The target is an AMIN-like domain-containing protein from Kribbella: MSTATLATVRAGRHACFDRIVFDVTSTPTAYSARYVPDVYRAGAGHLVPLRGGAKLELMLGVRAFDDAGHWAFQPPNQDELANVAGYRTLRQISYAGDTEGAAWVGIGLRARLPFRVFTLDGPGSGSRVVVDIAHRW

We start from this 65-residue minibinder: MNKFYMPMLEKKLSEEEFKKKVKEFYKENGGNKEFVASMFGVEKDLPKNVEELAELLYKRYKKEQ

Modelled complex:
Amino acid sequence: MSTATLATVRAGRHACFDRIVFDVTSTPTAYSARYVPDVYRAGAGHLVPLRGGAKLELMLGVRAFDDAGHWAFQPPNQDELANVAGYRTLRQISYAGDTEGAAWVGIGLRARLPFRVFTLDGPGSGSRVVVDIAHRW
Amino acid sequence: MNKFYMPMLEKKLSEEEFKKKVKEFYKENGGNKEFVASMFGVEKDLPKNVEELAELLYKRYKKEQ
Repeated sequence: MSTATLATVRAGRHACFDRIVFDVTSTPTAYSARYVPDVYRAGAGHLVPLRGGAKLELMLGVRAFDDAGHWAFQPPNQDELANVAGYRTLRQISYAGDTEGAAWVGIGLRARLPFRVFTLDGPGSGSRVVVDIAHRW
Repeated sequence: MNKFYMPMLEKKLSEEEFKKKVKEFYKENGGNKEFVASMFGVEKDLPKNVEELAELLYKRYKKEQ
């Protein structure tokens, strides 16, 4: 079972892409991302509303809640994990639930654009899962 | 790891159109071969130039058809 926990979600603008950073407390067990017609909440399967012309479903092999059941980063709005107003490509970053050691995130984007997902070590014993999405294609 | 999912799969592209798109993307992103490759899940054994990269990506695109 992974002990990695999602700590923070940050976003930033770059010259050729928009970046999302998921700060996690240790190395995630896995991660994946794919374009989907719609994102649904893990478990109950309710639609996760997302702004934009395309939607990316992200799975992180981390937990949103620690062993004590506390939400690790407590965003003020689960449907706006970071403020992306005015971004060229990002439209929305929404929590989509968690199941069996995986946290799911829905990402609303302007369009279907090339993306990459990778990890960086640090800070400290934590890590960062990075999602870059190109501005155009 | 990224699943190789081409943004243009909603519209089928010819070999010429696909390779043109890859080369345009390369130019628009500062001629950075490593960046372009990473955006399509190619992390190792990078081709020597953008023409070979476009060929590699087209072969993967065609295989996924």

The site centres on the target's P114, F115, A134 and W137, a largely nonpolar surface flanked by C16, F17 and the arginines R112, R116 and R136. The binder covers it with F25 from its first helix and F35, M39 and F40 from its second. All structures and binding outcomes here are computed, and none has been measured. Every swap is in the binder, and the parent sequence is the best design so far.

Round one combines E10N, N29I and F40M. The old residues rest against the target's R112, C16, and P114 with W137, respectively. Computed binding goes down sharply, with no reliable binding mode. Losing the ring at position 40 may contribute, but the effects cannot be separated.

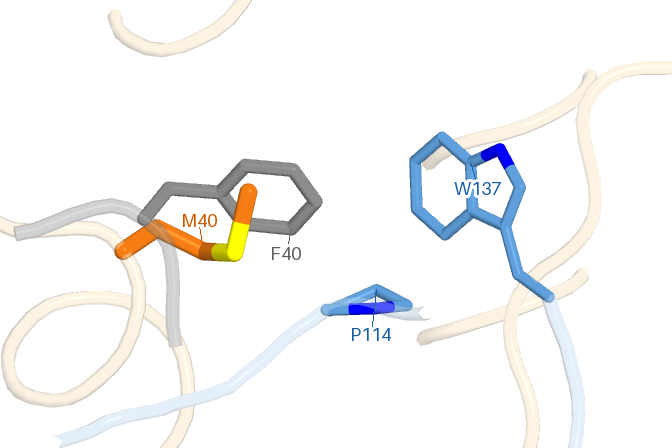
F40M near the target's P114 and W137, with the old side chain gray, the new one orange and target residues blue. Each close-up shows one of several predicted models, with close polar atoms joined by dashes; the text goes by what most predictions agree on, which may be fewer bonds.

In round two we have V22A and S38Q. V22 grazes the target's W137, and S38 hydrogen-bonds to the target's R116. This is a poorer predicted binder, and its placement is uncertain. Glutamine may be too long to reproduce serine's bond.

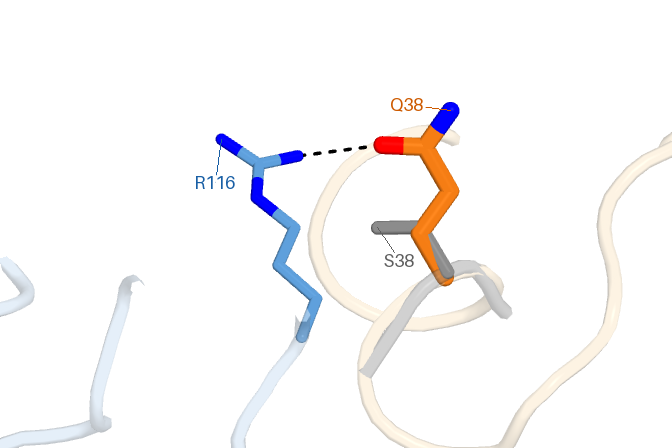
S38Q beside the target's R116.

Round three brings M1V, N2E and N29Y. M1 brushes the target's Y31, N2 has no lasting partner, and N29 lies against the target's C16. Predicted binding is greatly reduced. There is no dependable model to inspect, though tyrosine could crowd position 29.

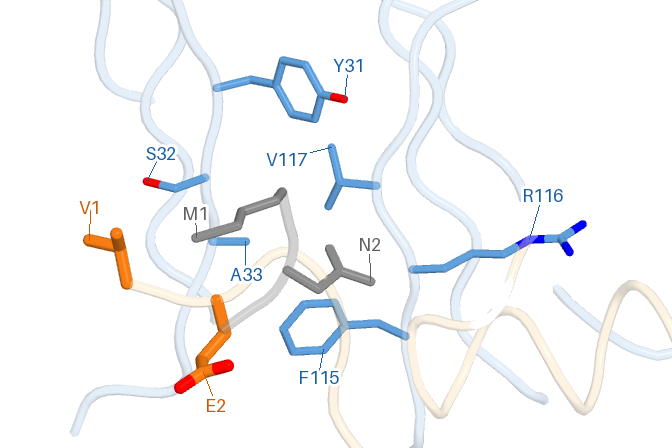
N2E and M1V with the target's Y31, A33 and V117.

Round four pairs K3A, at a lysine without stable target contact, with F35V, at a ring lying on the target's F17 and R116. The variant is a much poorer predicted binder and finds no clear position. Valine probably cannot cover what the ring covers.

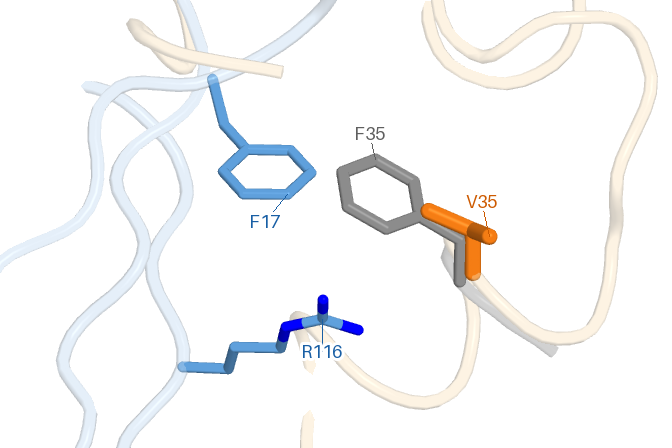
F35V next to the target's F17 and R116.

M1V and S38Q come together in round five, changing the light touch on the target's Y31 and the bond to its R116. Computed binding falls steeply, leaving no trustworthy contacts. The serine's bond is again a suspect.

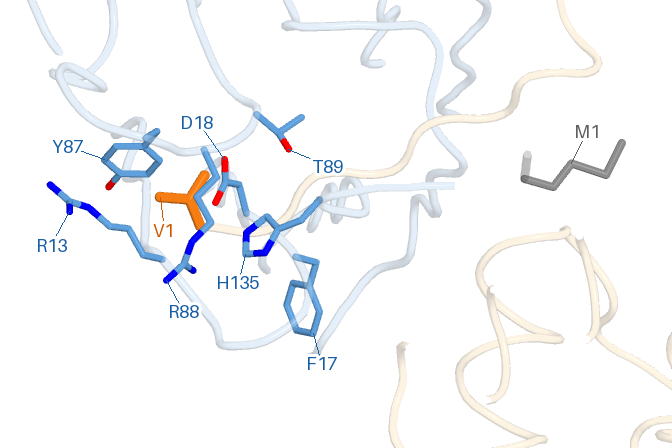
M1V with target residues including R13, F17 and Y87.

Round six tries N2Y, F25R and S38D. N2 is unengaged, F25 covers the target's P114, A134 and W137, and S38 bonds to its R116. Predicted binding is reduced, and the complex is poorly defined. Aspartate could in principle pair with arginine, but putting a charge at nonpolar position 25 is likely costly.

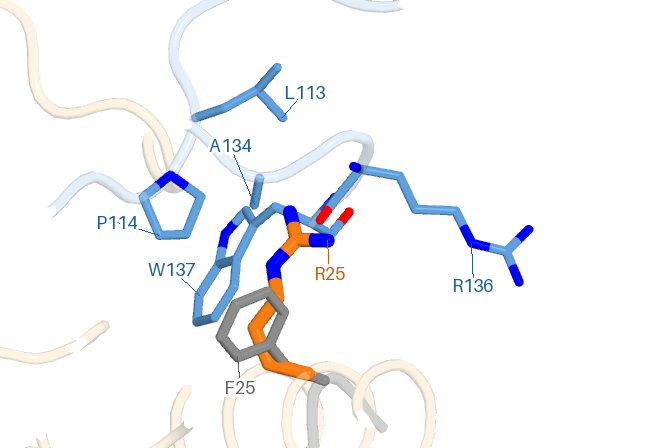
F25R among the target's P114, A134 and W137.

For round seven, take E10M, F35W and F40S. On the target, these positions meet R112, F17 with R116, and P114 with W137. Computed binding goes far down, without a convincing arrangement. Serine would remove nonpolar packing, and tryptophan may be too bulky.

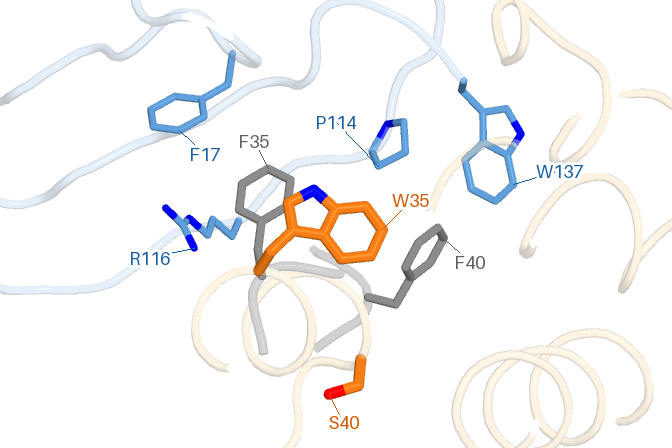
F35W and F40S with the target's F17, P114, R116 and W137.

Round eight makes E10W and V22L, where the glutamate leans on the target's R112 and the valine just reaches its W137. We get a far poorer predicted binder. Both side chains grow, so crowding is possible, but no reliable structure shows it.

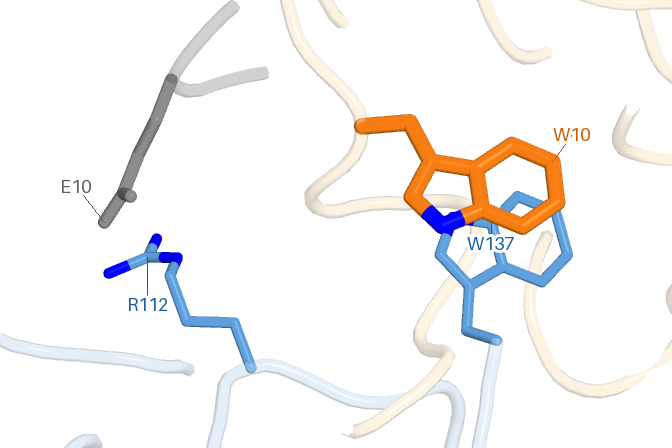
E10W near the target's R112 and W137.

Round nine introduces F4Y, M6Y and F40L. F4 and M6, in the binder's opening loop, make no consistent contact, while F40 sits on the target's P114 and W137. Predicted binding is greatly improved, and all three swaps enter the parent sequence.

The binder shifts. Y6 now lies against the target's P114 and W137, L40 keeps only the contact with W137, and Y4 skims the target's F115 and R116. The backbones of binder N2 and K3 hydrogen-bond to those of the target's A33 and V117, and K3 also meets the target's Y31. Meanwhile E28 loses its salt bridge to the target's R136, and M39 leaves the target's I133. The gain plausibly comes from the loop settling along the target's strands, though no single swap can take the credit.

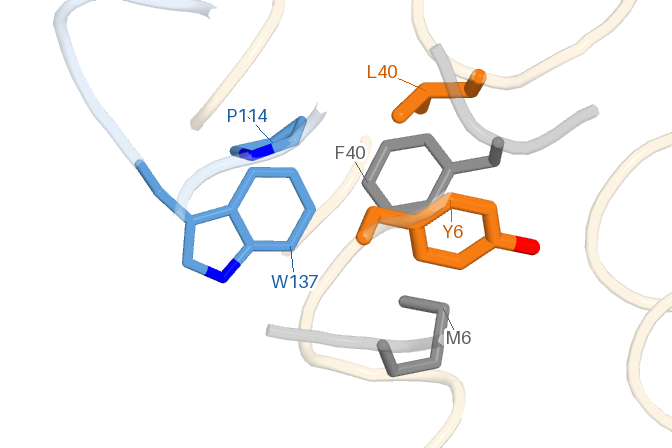
M6Y and F40L at the target's P114 and W137.

Round ten applies M8W, K21L and F25Q to this new parent sequence. All three old residues touch the target's W137, and F25 also covers its P114 and A134. Computed binding drops heavily, and no placement is convincing. The packing around that tryptophan is probably disrupted.

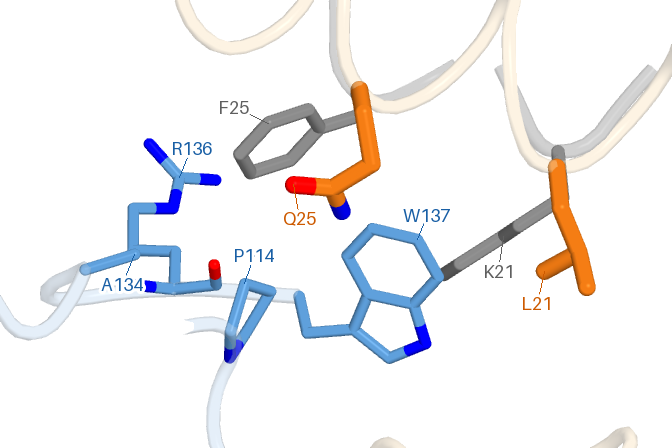
F25Q and K21L with the target's P114, A134 and W137.

Round eleven tests Y5F, S38E and N49D. Y5 nestles against the target's Y35, L113 and F115, with a backbone hydrogen bond to F115. S38 bonds to the target's R116, and N49 has no regular partner. The result is a much poorer predicted binder of uncertain geometry. As with aspartate earlier, an acid near the arginine is not enough to carry the combination.

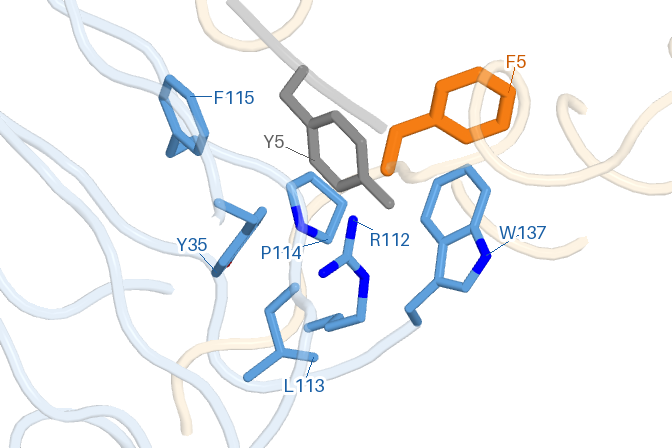
Y5F among the target's Y35, L113 and F115.

In round twelve, Y5F alters the same tyrosine, alongside G31K at a binder loop glycine with no persistent target contact. Predicted binding is strongly reduced, with no settled complex. The missing hydroxyl may matter, or the loop may need glycine's flexibility.

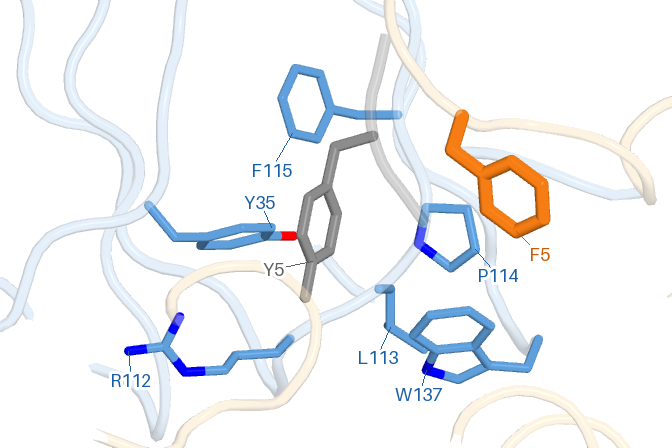
Y5F with the target's Y35, R112 and F115.

Round thirteen repeats Y5F and S38E, by the target's F115 and R116, and adds S14T at a serine without steady contact. Computed binding goes down markedly, and the contacts cannot be read. Y5F is common to three large losses, which points to the hydroxyl without isolating it.

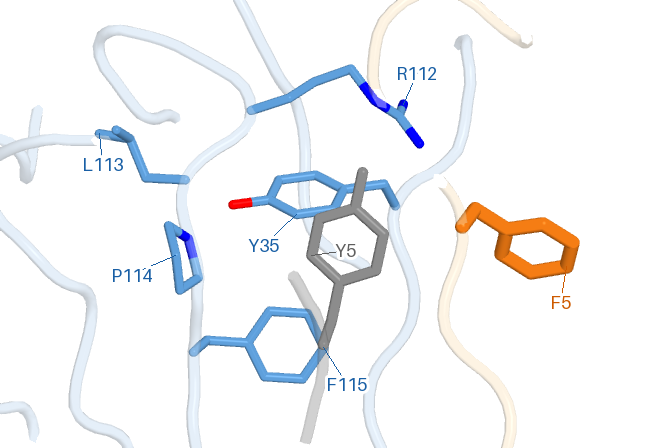
Y5F beside the target's R112, L113 and P114.

Round fourteen makes N2R and K33L. N2 bonds through its backbone to the target's A33, while the binder's K33, in the second helix, has no stable target partner. This is a better predicted binder, and both swaps are carried forward. R2 keeps the same backbone bond and L33 stays unengaged, so the contacts do not explain the gain.

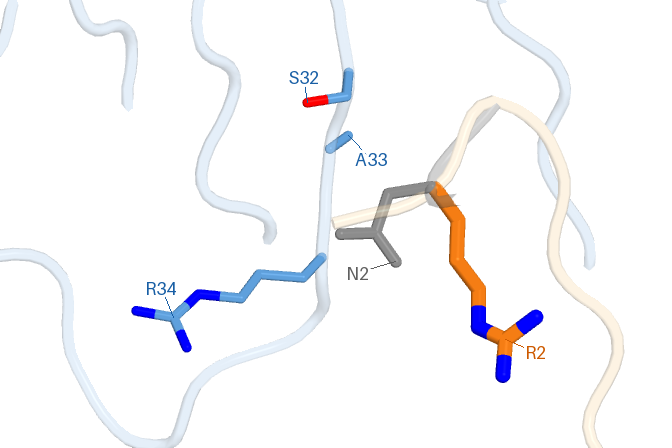
N2R alongside the target's S32, A33 and R34.

Round fifteen installs two tryptophans, K3W and F25W. K3 touches the target's Y31 and bonds to its V117 backbone, and F25 covers the target's P114, A134 and W137. Predicted binding is severely reduced, and no clear docking emerges. The larger rings may not fit.

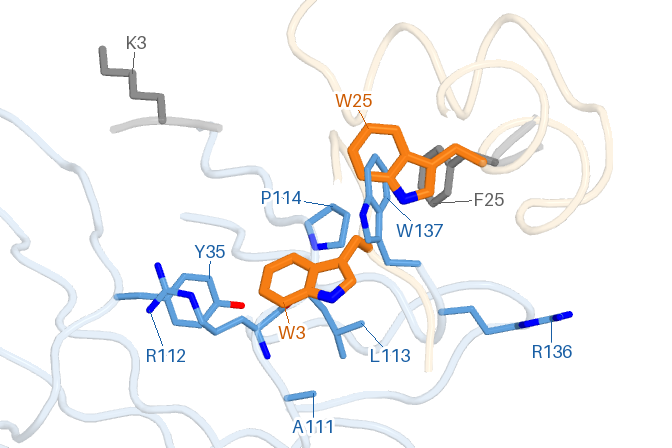
K3W and F25W with the target's Y35, P114 and W137.

Round sixteen combines M1L, Y4F and F35A. M1 now lies across the target's S32, A33, R34 and M59. Y4 lightly touches the target's F115 and R116, and F35 rests on its C16, F17 and R116. Computed binding goes down a long way.

Here the binder repositions. F4 presses into the target's F17, P114, F115, R116, D132 and A134, but L1 and A35 hold no contact. Y5 leaves the target's Y35, P7 leaves its W137, and E10 loses a salt bridge to its R112. The binder's F18 reaches the target's W137, while binder R60 comes against the like-charged target R136. One well-packed ring apparently cannot repay the losses elsewhere.

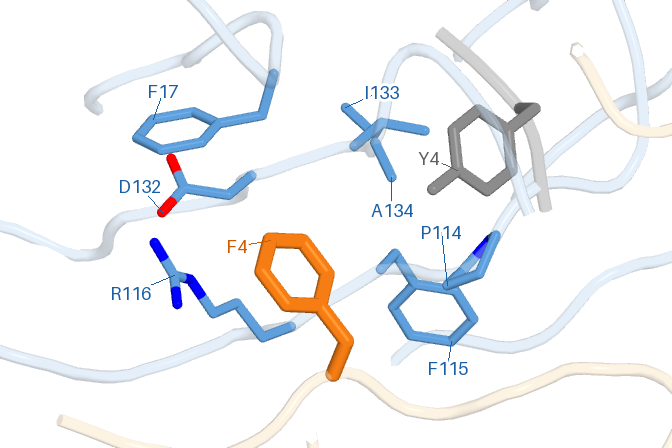
Y4F among the target's F17, F115, R116 and D132.

Round seventeen tries Y5K and P7V. In the parent sequence, Y5 lies against the target's Y35 and F115 and hydrogen-bonds to its R112 and the F115 backbone. P7 sits on the target's P114 and W137. The variant is a far poorer predicted binder, with no credible placement. Losing both the aromatic ring and proline's rigidity may unseat the loop.

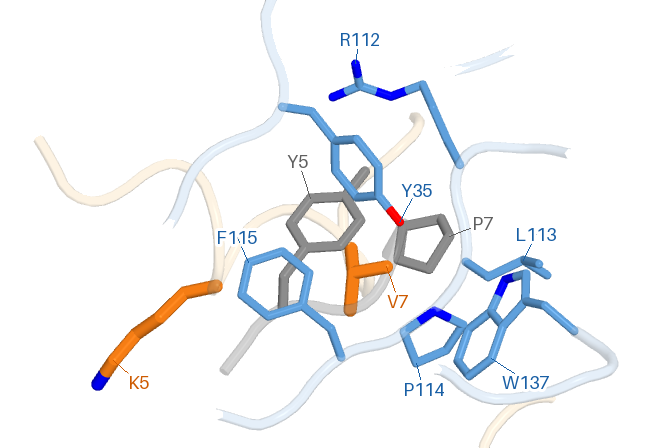
Y5K and P7V with the target's Y35, R112, P114 and W137.

The best design overall comes from round fourteen. It carries N2R, F4Y, M6Y, K33L and F40L, and is a far better predicted binder than the start, with a confidently modelled interface.

Here is its sequence: MRKYYYPMLEKKLSEEEFKKKVKEFYKENGGNLEFVASMLGVEKDLPKNVEELAELLYKRYKKEQ

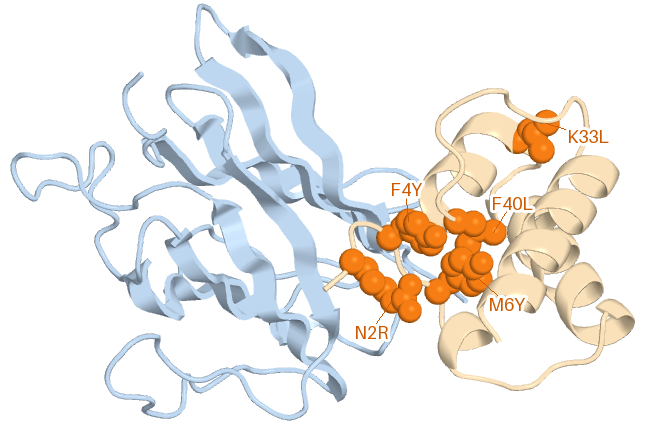
The whole final complex, with the target pale blue, the binder pale orange and side chains that differ from the start as orange spheres.

So what does this target want? The predictions favor an opening loop that runs along its strands, with binder positions 2, 3 and 5 making backbone hydrogen bonds to the target's A33, V117 and F115. They favor methionine at position 1 and a tyrosine at 5, which offers both a ring and a hydroxyl. Around the target's P114 and W137 they favor a largely nonpolar cover, supplied by the binder's Y6, P7, M8, F25, M39 and L40. At the edges, phenylalanine at 35 and a small serine at 38 meet the target's R116, and glutamate at 10 pairs with its R112.

The predictions disfavor designs that replace Y5, make position 25 polar or larger, shrink or enlarge F35, or put glutamine or an acid at 38. Each of those swaps comes with others, so read these as patterns across designs, with the share of any one residue still uncertain.